A phenylalanine near the middle of an exposed strand gives this site its character. Its aromatic ring lies among other phenylalanines, and the strand's open edge can pair with a strand from a binder. The target is the Holliday junction resolvase RuvC from the endosymbiont GvMRE of Glomus versiforme, a member of a family of enzymes that cut four-way DNA junctions.

Target sequence: MPNKFLSIDPSGSGTTGCVFYDEKKKVYQFFNFTNKNWQEHFSFLSQLCQEKKINVLIYENTNFIYGRQFAGSVSLLKLIGGIECLKYACPAIKKVDNILVKQVKDFYKKAVQGTLTIPELERKIGRKGGWFFQGQKINVHELDALLGLNLYLSPPKEKKSKKITL

Starting binder, 72 residues: SRALRFLRRDFLEAMREQFEFALAFLKNSDPDTTLGFRIFDLSGSPDERREQRRLNRRFEREFRRALRRRRS

Predicted complex (target, then binder):
């Protein structure tokens, strides 16, 4: 059966980006949500998961918040905890999995070097520059969520990433 | 409109649903909330994608106006 994916670049006090992918309809929906309170981010994500009947939930996890992080990191950890628990609140969710920050950073390095692997995605240089999906500018948080989705759907050939499965 | 007749039904339905969800969420959300959204058809032709971009920009402007009225 075709799945409904939600990929999240979470932020506890800034901008959360996410990409909903309906595999049956072949449609991407991009969102960027900004609020200073992590509970508002959770409320938005919870309602989105319920509304879209998400089957597979993917989020960008961080392994290195503690060492050099400040108060923003606490809100992020709280939000990630909530995201992990969405499978208990949203009955359509079959799997919650994550992508590591360093995997996203590796893609950025390749993209800067001109070796992009997402054909709809384009980087433009200059004052009108930025990241464009199908010719429309997207922000970095939406881009990070898109990269997480792409990595999840097309993992590296050399090894399989570990997944959190239901 | 004539442009809407040439776009895929699944895309138009998803676009309407996304707009309706965003408006309903905005009505009950924290006044300090900012929400942006856009939608893309992965199976559309280049000409269809151009029209879809125009619709995305229009809906974004309408939503931004609704958001500003709420924050005032």
């Amino acid at each position: 059966m075709p799945n409904k994916f939600l990929s999240i670049d979470p932020s506890g006090s800034g901008t959360t980006g996410c990409v909903f992918y309906d595999e049956k309809k072949k449609v991407y929906q991009f969102f960027n949500f900004t609020n200073k309170n992590w509970q508002e981010h959770f409320s938005f994500l919870s309602q989105l998961c319920q509304e879209k009947k998400i089957n597979v939930l993917i989020y960008e996890n961080t392994n290195f918040i503690y060492g050099r992080q400040f108060a923003g990191s606490v809100s992020l950890l709280k939000l990630i905890g909530g995201i992990e628990c969405l499978k208990y609140a949203c009955p359509a969710i079959k799997k919650v999995d994550n992508i590591l920050v360093k995997q996203v950073k590796d893609f950025y390095k390749k993209a800067v070097q001109g070796t992009l692997t997402i054909p709809e995605l384009e980087r433009k240089i200059g004052r009108k520059g930025g990241w464009f999906f199908q010719g429309q500018k997207i922000n970095v948080h939406e881009l990070d969520a898109l990269l997480g989705l792409n990595l999840y759907l097309s993992p590296p050939k050399e090894k399989k990433s570990k997944k959190i499965t239901l | 409109s004539r442009a809407l007749r040439f776009l895929r039904r699944d895309f138009l339905e998803a676009m309407r649903e996304q707009f309706e969800f965003a408006l309903a969420f905005l009505k009950n959300s924290d006044p300090d909330t900012t929400l942006g959204f856009r939608i893309f058809d992965l199976s559309g032709s280049p000409d269809e994608r151009r029209e879809q971009r125009r619709l995305n920009r229009r809906f974004e402007r309408e939503f931004r106006r609704a958001l500003r009225r709420r924050r005032s």

The central phenylalanine is the target's Phe31, on a strand running from about Val27 to Thr34. Target Phe33 and Phe44 extend the greasy surface; Lys25 sits at one end, and Glu142 and the Gln134-Gln136 loop lie to the side. The starting binder lays its own strand, residues 34 to 41, along this edge. Its helix 2 covers the phenylalanines, and its helix 3 reaches the glutamine loop.

Structures and binding outcomes alike are computed, read from a model's scoring of predicted interfaces, and none is measured. Each trial starts from the running best.

## Trial 1: R38M/E60A

Here is the predicted call for R38M/E60A: binding is far down. In the starting binder, Arg38 sits on the strand, pairs through its backbone with target Phe30, lies against that ring and forms a salt bridge with target Glu142. Glu60, on helix 3, only grazes target Gln136. The model finds no dependable placement for the changed binder, so its new contacts cannot be read. A likely reason is that methionine has no charge to offer Glu142. The two changes are not separated, and the starting design remains the running best.

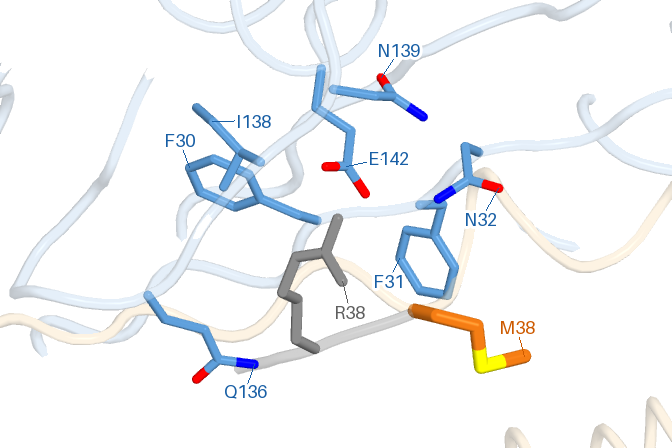
R38M laid onto the earlier design's pose, old side chain gray, new one orange, and target residues including Phe30 and Glu142 blue. Dashes in these pictures mark polar contacts in a single prediction; some don't hold up in repeat predictions, and the text doesn't count them.

## Trial 2: I39V/L42A

I39V/L42A — predicted call: better. Binder Ile39, on the strand, packs against target Val27 and Gln29; Val39 keeps only Gln29. Leu42, in the loop just after the strand, covers target Tyr21, Lys26, Tyr28 and Phe133. Ala42 keeps the backbone pairing with Lys26 but touches only Lys26 and Tyr28. Elsewhere, binder Arg8 gains a hydrogen bond to the backbone of Lys26, Leu35 reaches Phe31, and Phe40 reaches Tyr28. Perhaps the smaller side chains let their neighbors settle closer. Both changes are carried forward together as the new running best.

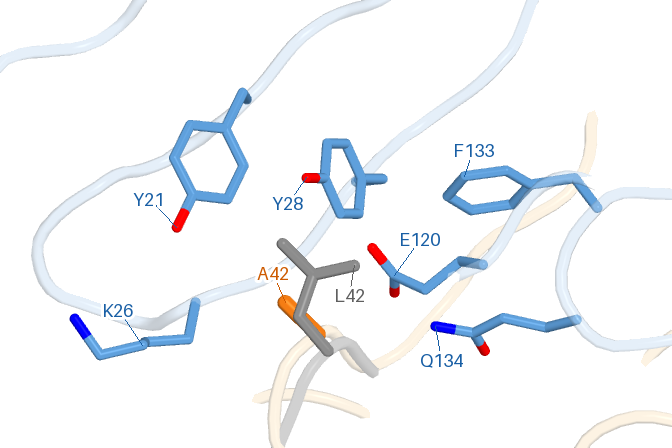
L42A beside target Tyr21, Lys26, Tyr28 and Phe133.

## Trial 3: L35W/N56R

L35W/N56R is evaluated for its effect on binding to the target, and the predicted call is unfavorable. Binder Leu35, on the strand, touches target Phe31, Phe33 and Phe44; Trp35 keeps the last two and loses Phe31. On helix 3, Arg56 adds a hydrogen bond to target Gln136, which Asn56 only packs against. Meanwhile binder Phe37 loses Phe31, Phe40 loses Tyr28, and Arg53 loses its hydrogen bond to the backbone of Gln134. Tryptophan may simply be too bulky for this spot, though N56R could share the blame. The running best is unchanged.

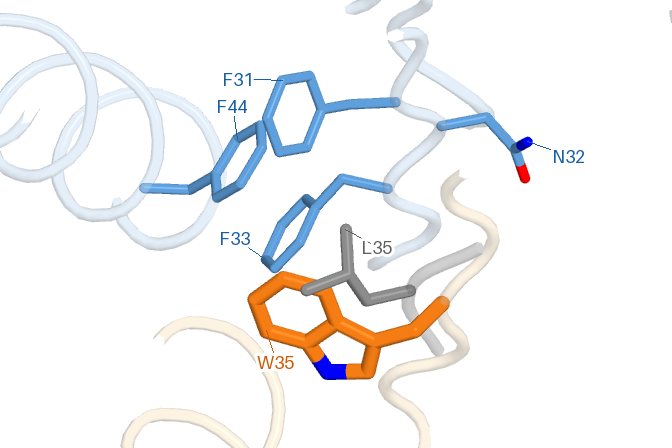
L35W among target Phe31, Phe33 and Phe44.

## Trial 4: A14L/D30P

Summary for A14L/D30P: a large predicted setback. Binder Ala14, on helix 2, grazes target Val27 and Gln29, while Leu14 packs firmly on Val27. Asp30, in a loop, lies near target Glu40, a like charge; Pro30 removes that repulsion and still touches Glu40. Binder Gln18 also gains a hydrogen bond to target Lys52. Against these gains, Arg8 loses its hydrogen bonds to the backbones of Lys25 and Lys26, and Asp10 loses Lys25. Leucine's added bulk may disturb that end of the interface, but the trial cannot isolate it. The running best stands.

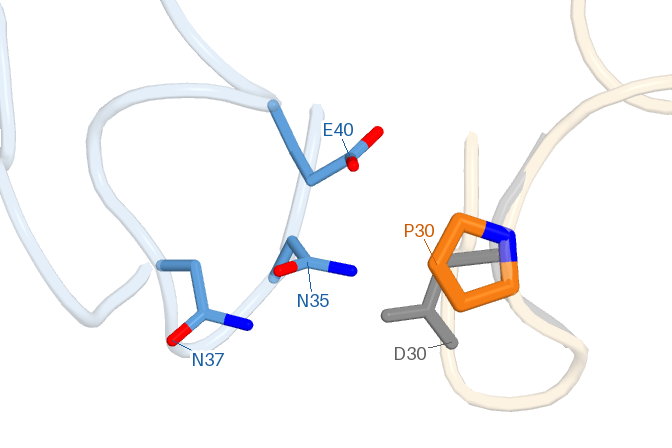
D30P near target Asn35, Asn37 and Glu40.

## Trial 5: F11H/T34E

Assessed F11H/T34E; the binder is predicted to underperform the running best. Binder residue 11, on helix 2, barely meets target Val27 as either phenylalanine or histidine. Residue 34 opens the binder's strand, and its backbone pairing with target Thr34 survives the change to glutamate. The only recorded loss is Phe40's contact with target Tyr28. These contacts do not really explain the decline, and neither change can be singled out. The running best is kept.

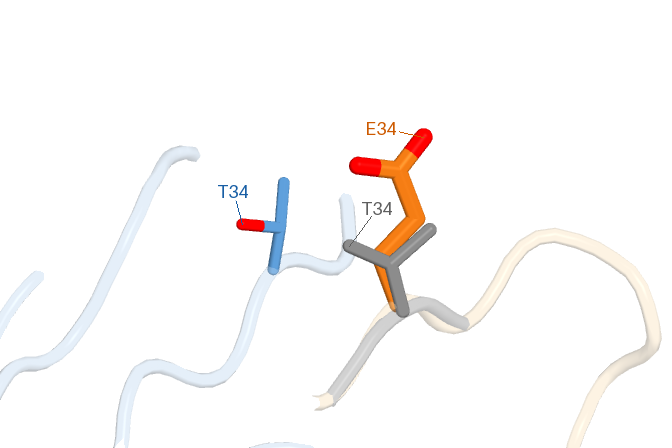
T34E beside target Thr34.

## Trial 6: F37A/R53L

Here is the predicted call for F37A/R53L: binding is far down. Binder Phe37, on the strand, rests on target Phe31. Arg53, on helix 3, uses its side chain to hydrogen-bond the backbone of target Gln134 and lies over Gly135 and Gln136. With both replaced, the model no longer places the binder reliably. Alanine offers little surface to Phe31 and leucine cannot make the hydrogen bond, so both losses plausibly matter. The earlier design stays in front.

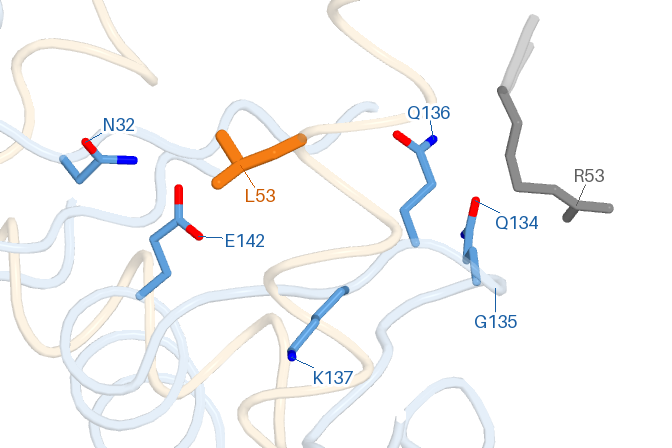
R53L laid onto the earlier design's pose, near target Gln134, Gly135 and Gln136.

## Trial 7: D10N/R49D

D10N/R49D — predicted call: worse. Binder Asp10, at the start of helix 2, packs against target Lys25, and Asn10 still does, without the negative charge. On helix 3, Arg49 forms a salt bridge with target Glu120 and packs on Gln134; Asp49 only brushes Gln134. Arg8 also loses its backbone hydrogen bonds to Lys25 and Lys26, and Phe40 loses Tyr28. Placing a negative charge where a positive one met Glu120 is a likely cost, though D10N may contribute. Neither change is adopted.

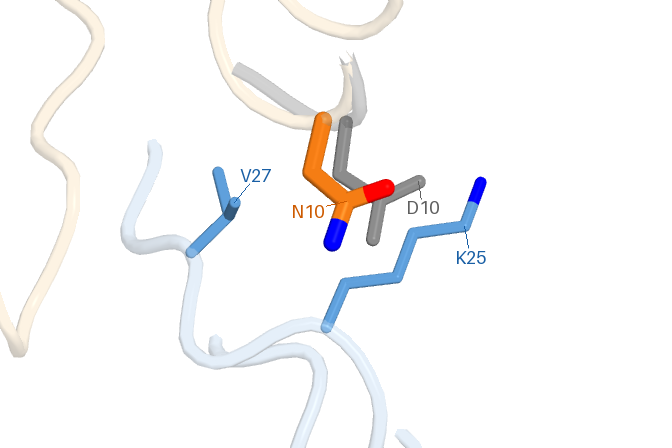
D10N facing target Lys25 and Val27.

## Trial 8: A14V/R38Y

A14V/R38Y is evaluated for its effect on binding to the target, and the predicted call is strongly unfavorable. In the running best, binder Arg38 hydrogen-bonds the backbone of target Lys137, packs on Ile138 and forms a salt bridge with Glu142. Tyr38 keeps the backbone pairing with Phe30 and packs on Phe30 and Gln136, but the other links vanish. Val14 packs on target Val27 and Gln29, and Gln18 gains a hydrogen bond to Gln29, while Arg8 loses Lys26. Tyrosine's ring probably cannot stand in for arginine's charge. The running best carries on.

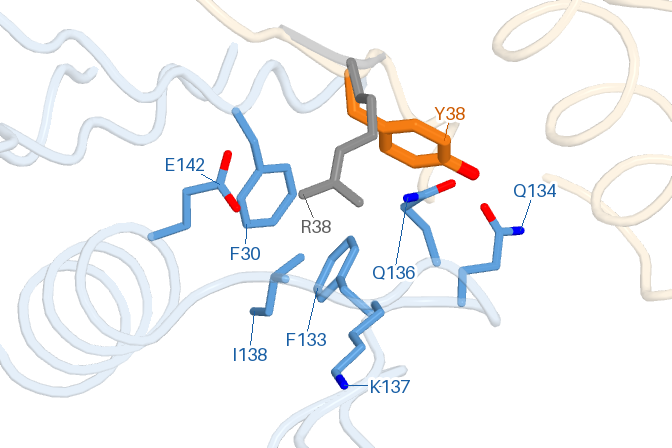
R38Y with target Phe30, Gln136, Lys137 and Glu142.

## Trial 9: D32F/F40Q

Summary for D32F/F40Q: a large predicted setback. Binder Asp32, in the loop before the strand, barely reaches target Thr34, Asn35 and Lys36. Phe40 does far more: besides pairing through its backbone with target Tyr28, it packs on Tyr28, Phe30, Phe133, Gln134 and Gln136. The changed binder has no trustworthy placement. Glutamine is a polar, non-aromatic substitute for a ring with that much contact, which may explain much of the fall, though D32F is not ruled out. The design from before this trial is retained.

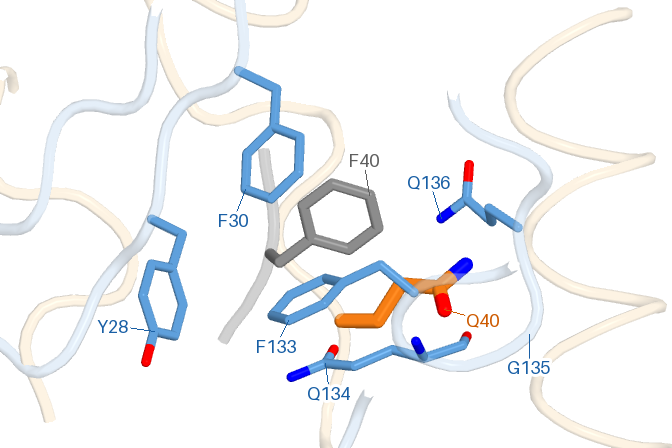
F40Q laid onto the earlier design's pose, near target Tyr28, Phe30, Phe133 and Gln136.

## Trial 10: L35K/R53K

Assessed L35K/R53K; the binder is predicted to underperform the running best by a wide margin. Binder Leu35 lies among target Phe31, Phe33 and Phe44, and Arg53 holds the backbone of Gln134 while covering Gly135 and Gln136. No reliable pose emerges with lysine at both positions. A charged side chain is a poor match for three phenylalanines, which makes L35K a plausible culprit, but R53K changes an important contact as well. Both are set aside.

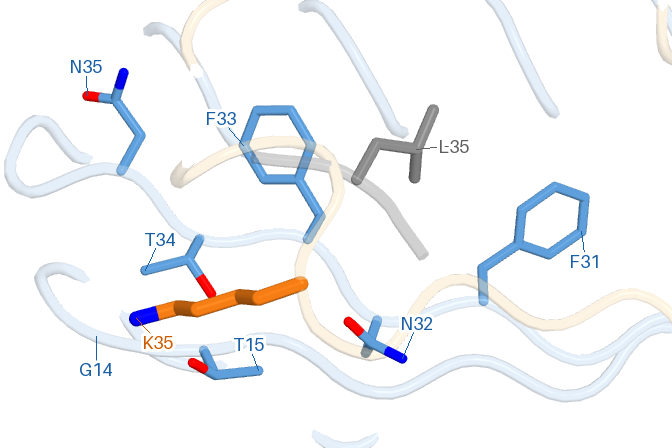
L35K laid onto the earlier design's pose, near target Phe31, Phe33 and Thr34.

## Trial 11: F25T/L35F

Here is the predicted call for F25T/L35F: binding is about flat. Binder Phe25, on helix 2, packs on target Phe33, Phe44 and Gln47; Thr25 hardly touches the two phenylalanines. Phe35 keeps all three of Leu35's partners: Phe31, Phe33 and Phe44. Binder Phe21 gains Phe31, while Phe37 loses it. The new aromatic ring at 35 may offset what is lost at 25, but the pair cannot show this directly. With no clear gain, the running best does not change.

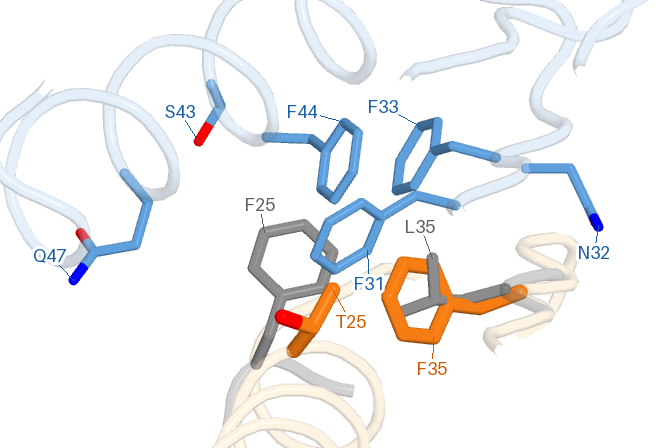
L35F and F25T around target Phe31, Phe33, Phe44 and Gln47.

## Trial 12: R8K/D10M

R8K/D10M — predicted call: far worse. Binder Arg8, in the loop before helix 2, hydrogen-bonds the backbones of target Lys25 and Lys26, and Asp10 packs on Lys25. Neither Lys8 nor Met10 holds a steady contact. Farther away, Gly36 loses a backbone hydrogen bond to Asn32, Phe40 loses Tyr28, and Arg49 loses its salt bridge with Glu120. Methionine cannot offer Lys25 a negative charge, a probable part of the loss. R8K keeps its charge yet loses its contacts too. The running best holds.

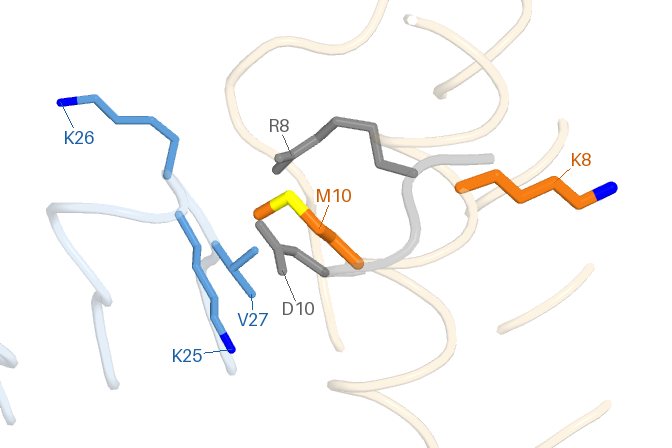
R8K and D10M near target Lys25 and Lys26.

## Trial 13: L35V/D41G

L35V/D41G is evaluated for its effect on binding to the target, and the predicted call is unfavorable. Binder Val35 still touches target Phe33 and Phe44 but no longer Phe31. At the strand's end, residue 41 hydrogen-bonds target Gln134 through its own backbone, and that bond survives with glycine. Gln52 gains a hydrogen bond to Gln134, but Arg8 loses both backbone links and Phe40 loses Tyr28. Valine's smaller side chain may fill the phenylalanine surface less well, with D41G's share unknown. The previous design remains the reference.

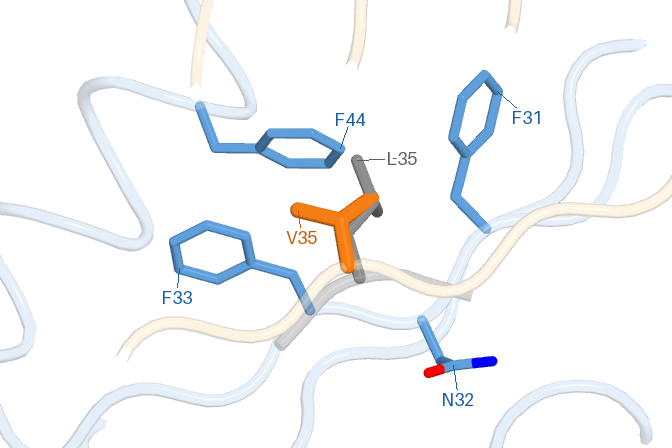
L35V among target Phe31, Phe33 and Phe44.

## Trial 14: F11P/D41R

Summary for F11P/D41R: a large predicted setback. Binder Pro11 grazes target Val27 much as Phe11 does, and Arg41 keeps the backbone hydrogen bond to Gln134. The losses lie elsewhere: Arg8 drops Lys25 and Lys26, and Asp10 drops Lys25. Proline fits poorly within a helix, so F11P may disturb helix 2 beside those residues, although D41R is not excluded. Neither change enters the running best.

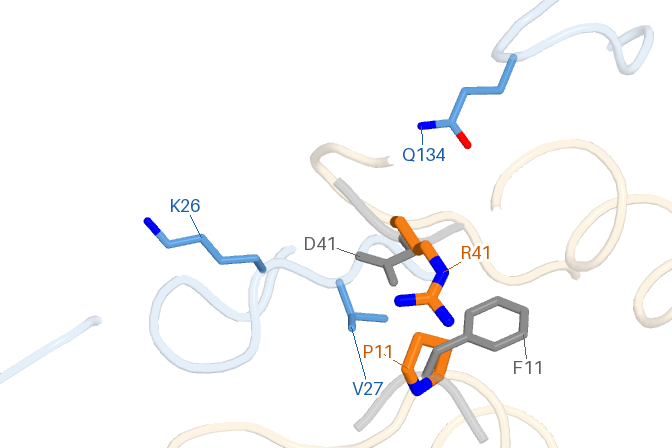
D41R and F11P, with target Lys26, Val27 and Gln134.

## Trial 15: R8I/N56R

Assessed R8I/N56R; the binder is predicted to underperform the running best. Binder Ile8 makes no lasting contact where Arg8 reaches the backbones of Lys25 and Lys26. Arg56 merely skims target Gln136, which Asn56 packs against. Arg49 gains a hydrogen bond to Gln134 but loses Glu120; Gln18 loses Gln29 and Phe40 loses Tyr28. Isoleucine's side chain cannot hydrogen-bond, a reasonable partial explanation. The running best is left as it is.

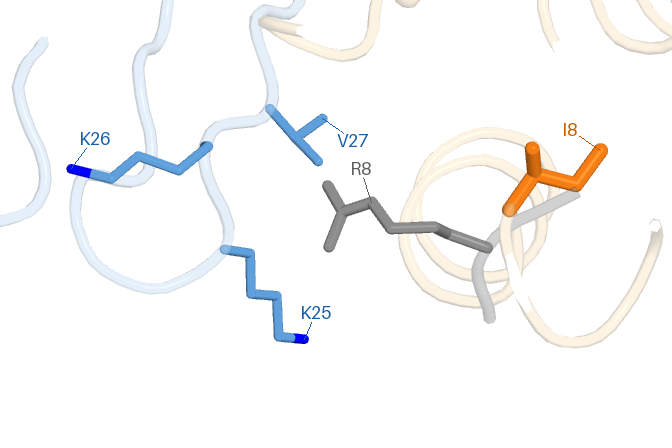
R8I near target Lys25, Lys26 and Val27.

## Trial 16: Q18R/R38I

Here is the predicted call for Q18R/R38I: binding is far down. Binder Gln18, on helix 2, packs on target Gln29 and Phe31, whereas Arg18 finds no stable partner. Ile38 retains the backbone pairing with Phe30 and packs on Gln136, but gives up Lys137, Ile138 and the salt bridge with Glu142. Arg8 also loses Lys26, and Arg49 loses Glu120. The missing charge at 38 is a likely contributor, alongside whatever Q18R costs. The running best goes forward unaltered.

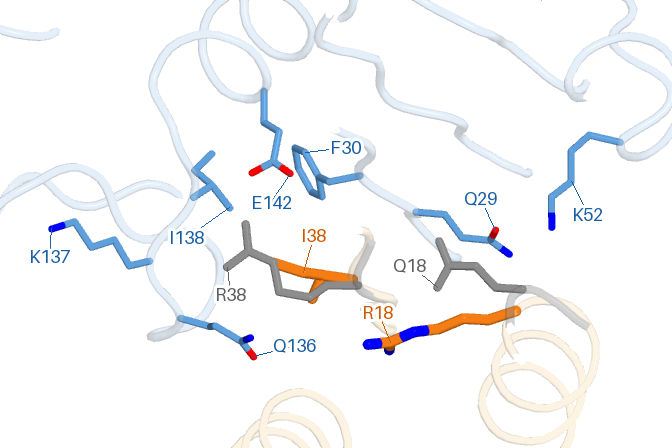
R38I and Q18R, with target Gln29, Phe30, Lys137 and Glu142.

## Trial 17: T34Y/V39D

T34Y/V39D — predicted call: far worse. Binder Thr34 pairs through its backbone with target Thr34, and Val39 packs on target Gln29. The model gives no reliable pose for the changed binder, so the fate of these contacts is unknown. Asp39 puts a charge where a small nonpolar side chain sat, with no opposite charge among its former contacts; that may hurt, but T34Y is equally untested alone. The running best survives.

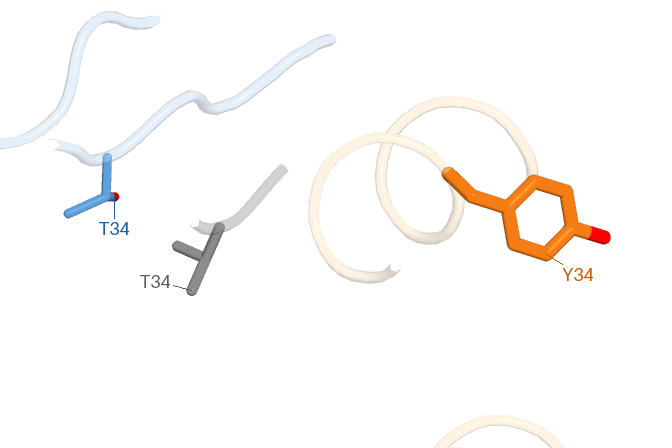
T34Y laid onto the earlier design's pose, beside target Thr34.

## Trial 18: Q18A/T33S

Q18A/T33S is evaluated for its effect on binding to the target, and the predicted call is favorable. Binder Ala18 gives up target Gln29 but still packs on Phe31. Ser33, in the loop before the strand, keeps both of Thr33's contacts: packing on Phe33 and a hydrogen bond to Asn35. Ala14 now packs on Val27 and Phe25 reaches Ser43, while Gly36 loses one backbone hydrogen bond to Asn32. The smaller side chain at 18 may let helix 2 sit more snugly, though T33S shares the credit. Both changes join the running best.

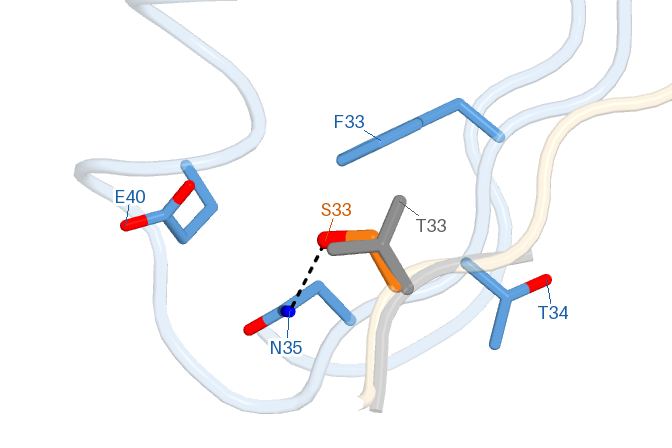
T33S beside target Phe33, Asn35 and Glu40.

## The best design and what the site wants

The overall best is the design from trial 18, which carries I39V, L42A, Q18A and T33S and is predicted to bind better than the start.

Final binder: SRALRFLRRDFLEAMREAFEFALAFLKNSDPDSTLGFRVFDASGSPDERREQRRLNRRFEREFRRALRRRRS

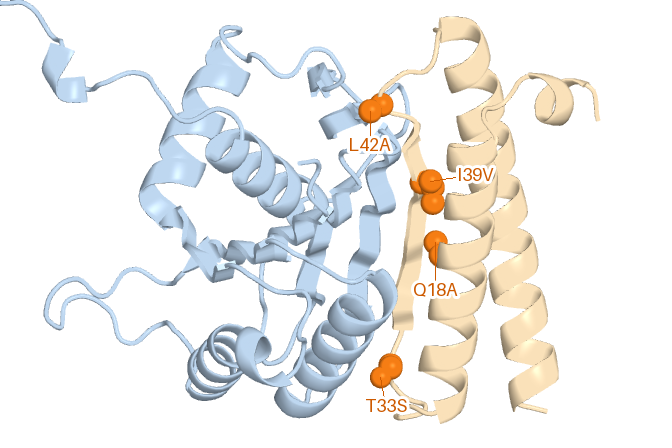
The whole complex, target pale blue and binder pale orange, with side chains that differ from the start as orange spheres.

The predictions favor a binder strand paired along the target's open edge, with nonpolar side chains over its phenylalanines. Binder position 35 suits leucine; phenylalanine looks tolerable, though only alongside F25T, while tryptophan, valine and lysine all come in trials that fare worse. Aromatic rings at 37 and 40 appear valuable, each tested once and with a companion change.

Around that core, the model favors specific polar contacts. Arginine at 38 has the most consistent support: methionine, tyrosine and isoleucine all accompany large predicted losses, and two of those variants visibly lose the link to target Glu142. Arginine at 53 suits the Gln134-Gln136 loop, and arginine at 49 suits Glu120. Near Lys25, arginine at 8 and aspartate at 10 look best kept. Every one of these tests includes a second change, so the lessons are leanings, not proofs.

Small side chains seem welcome at 18, 39 and 42, while larger ones at 14 coincide with large losses. The predictions advise against charge among the phenylalanines, proline within helix 2, and trading established contacts for bulk. They also warn that a surviving contact is no guarantee: the backbone links at 34 and 41 persist in variants that still fare worse.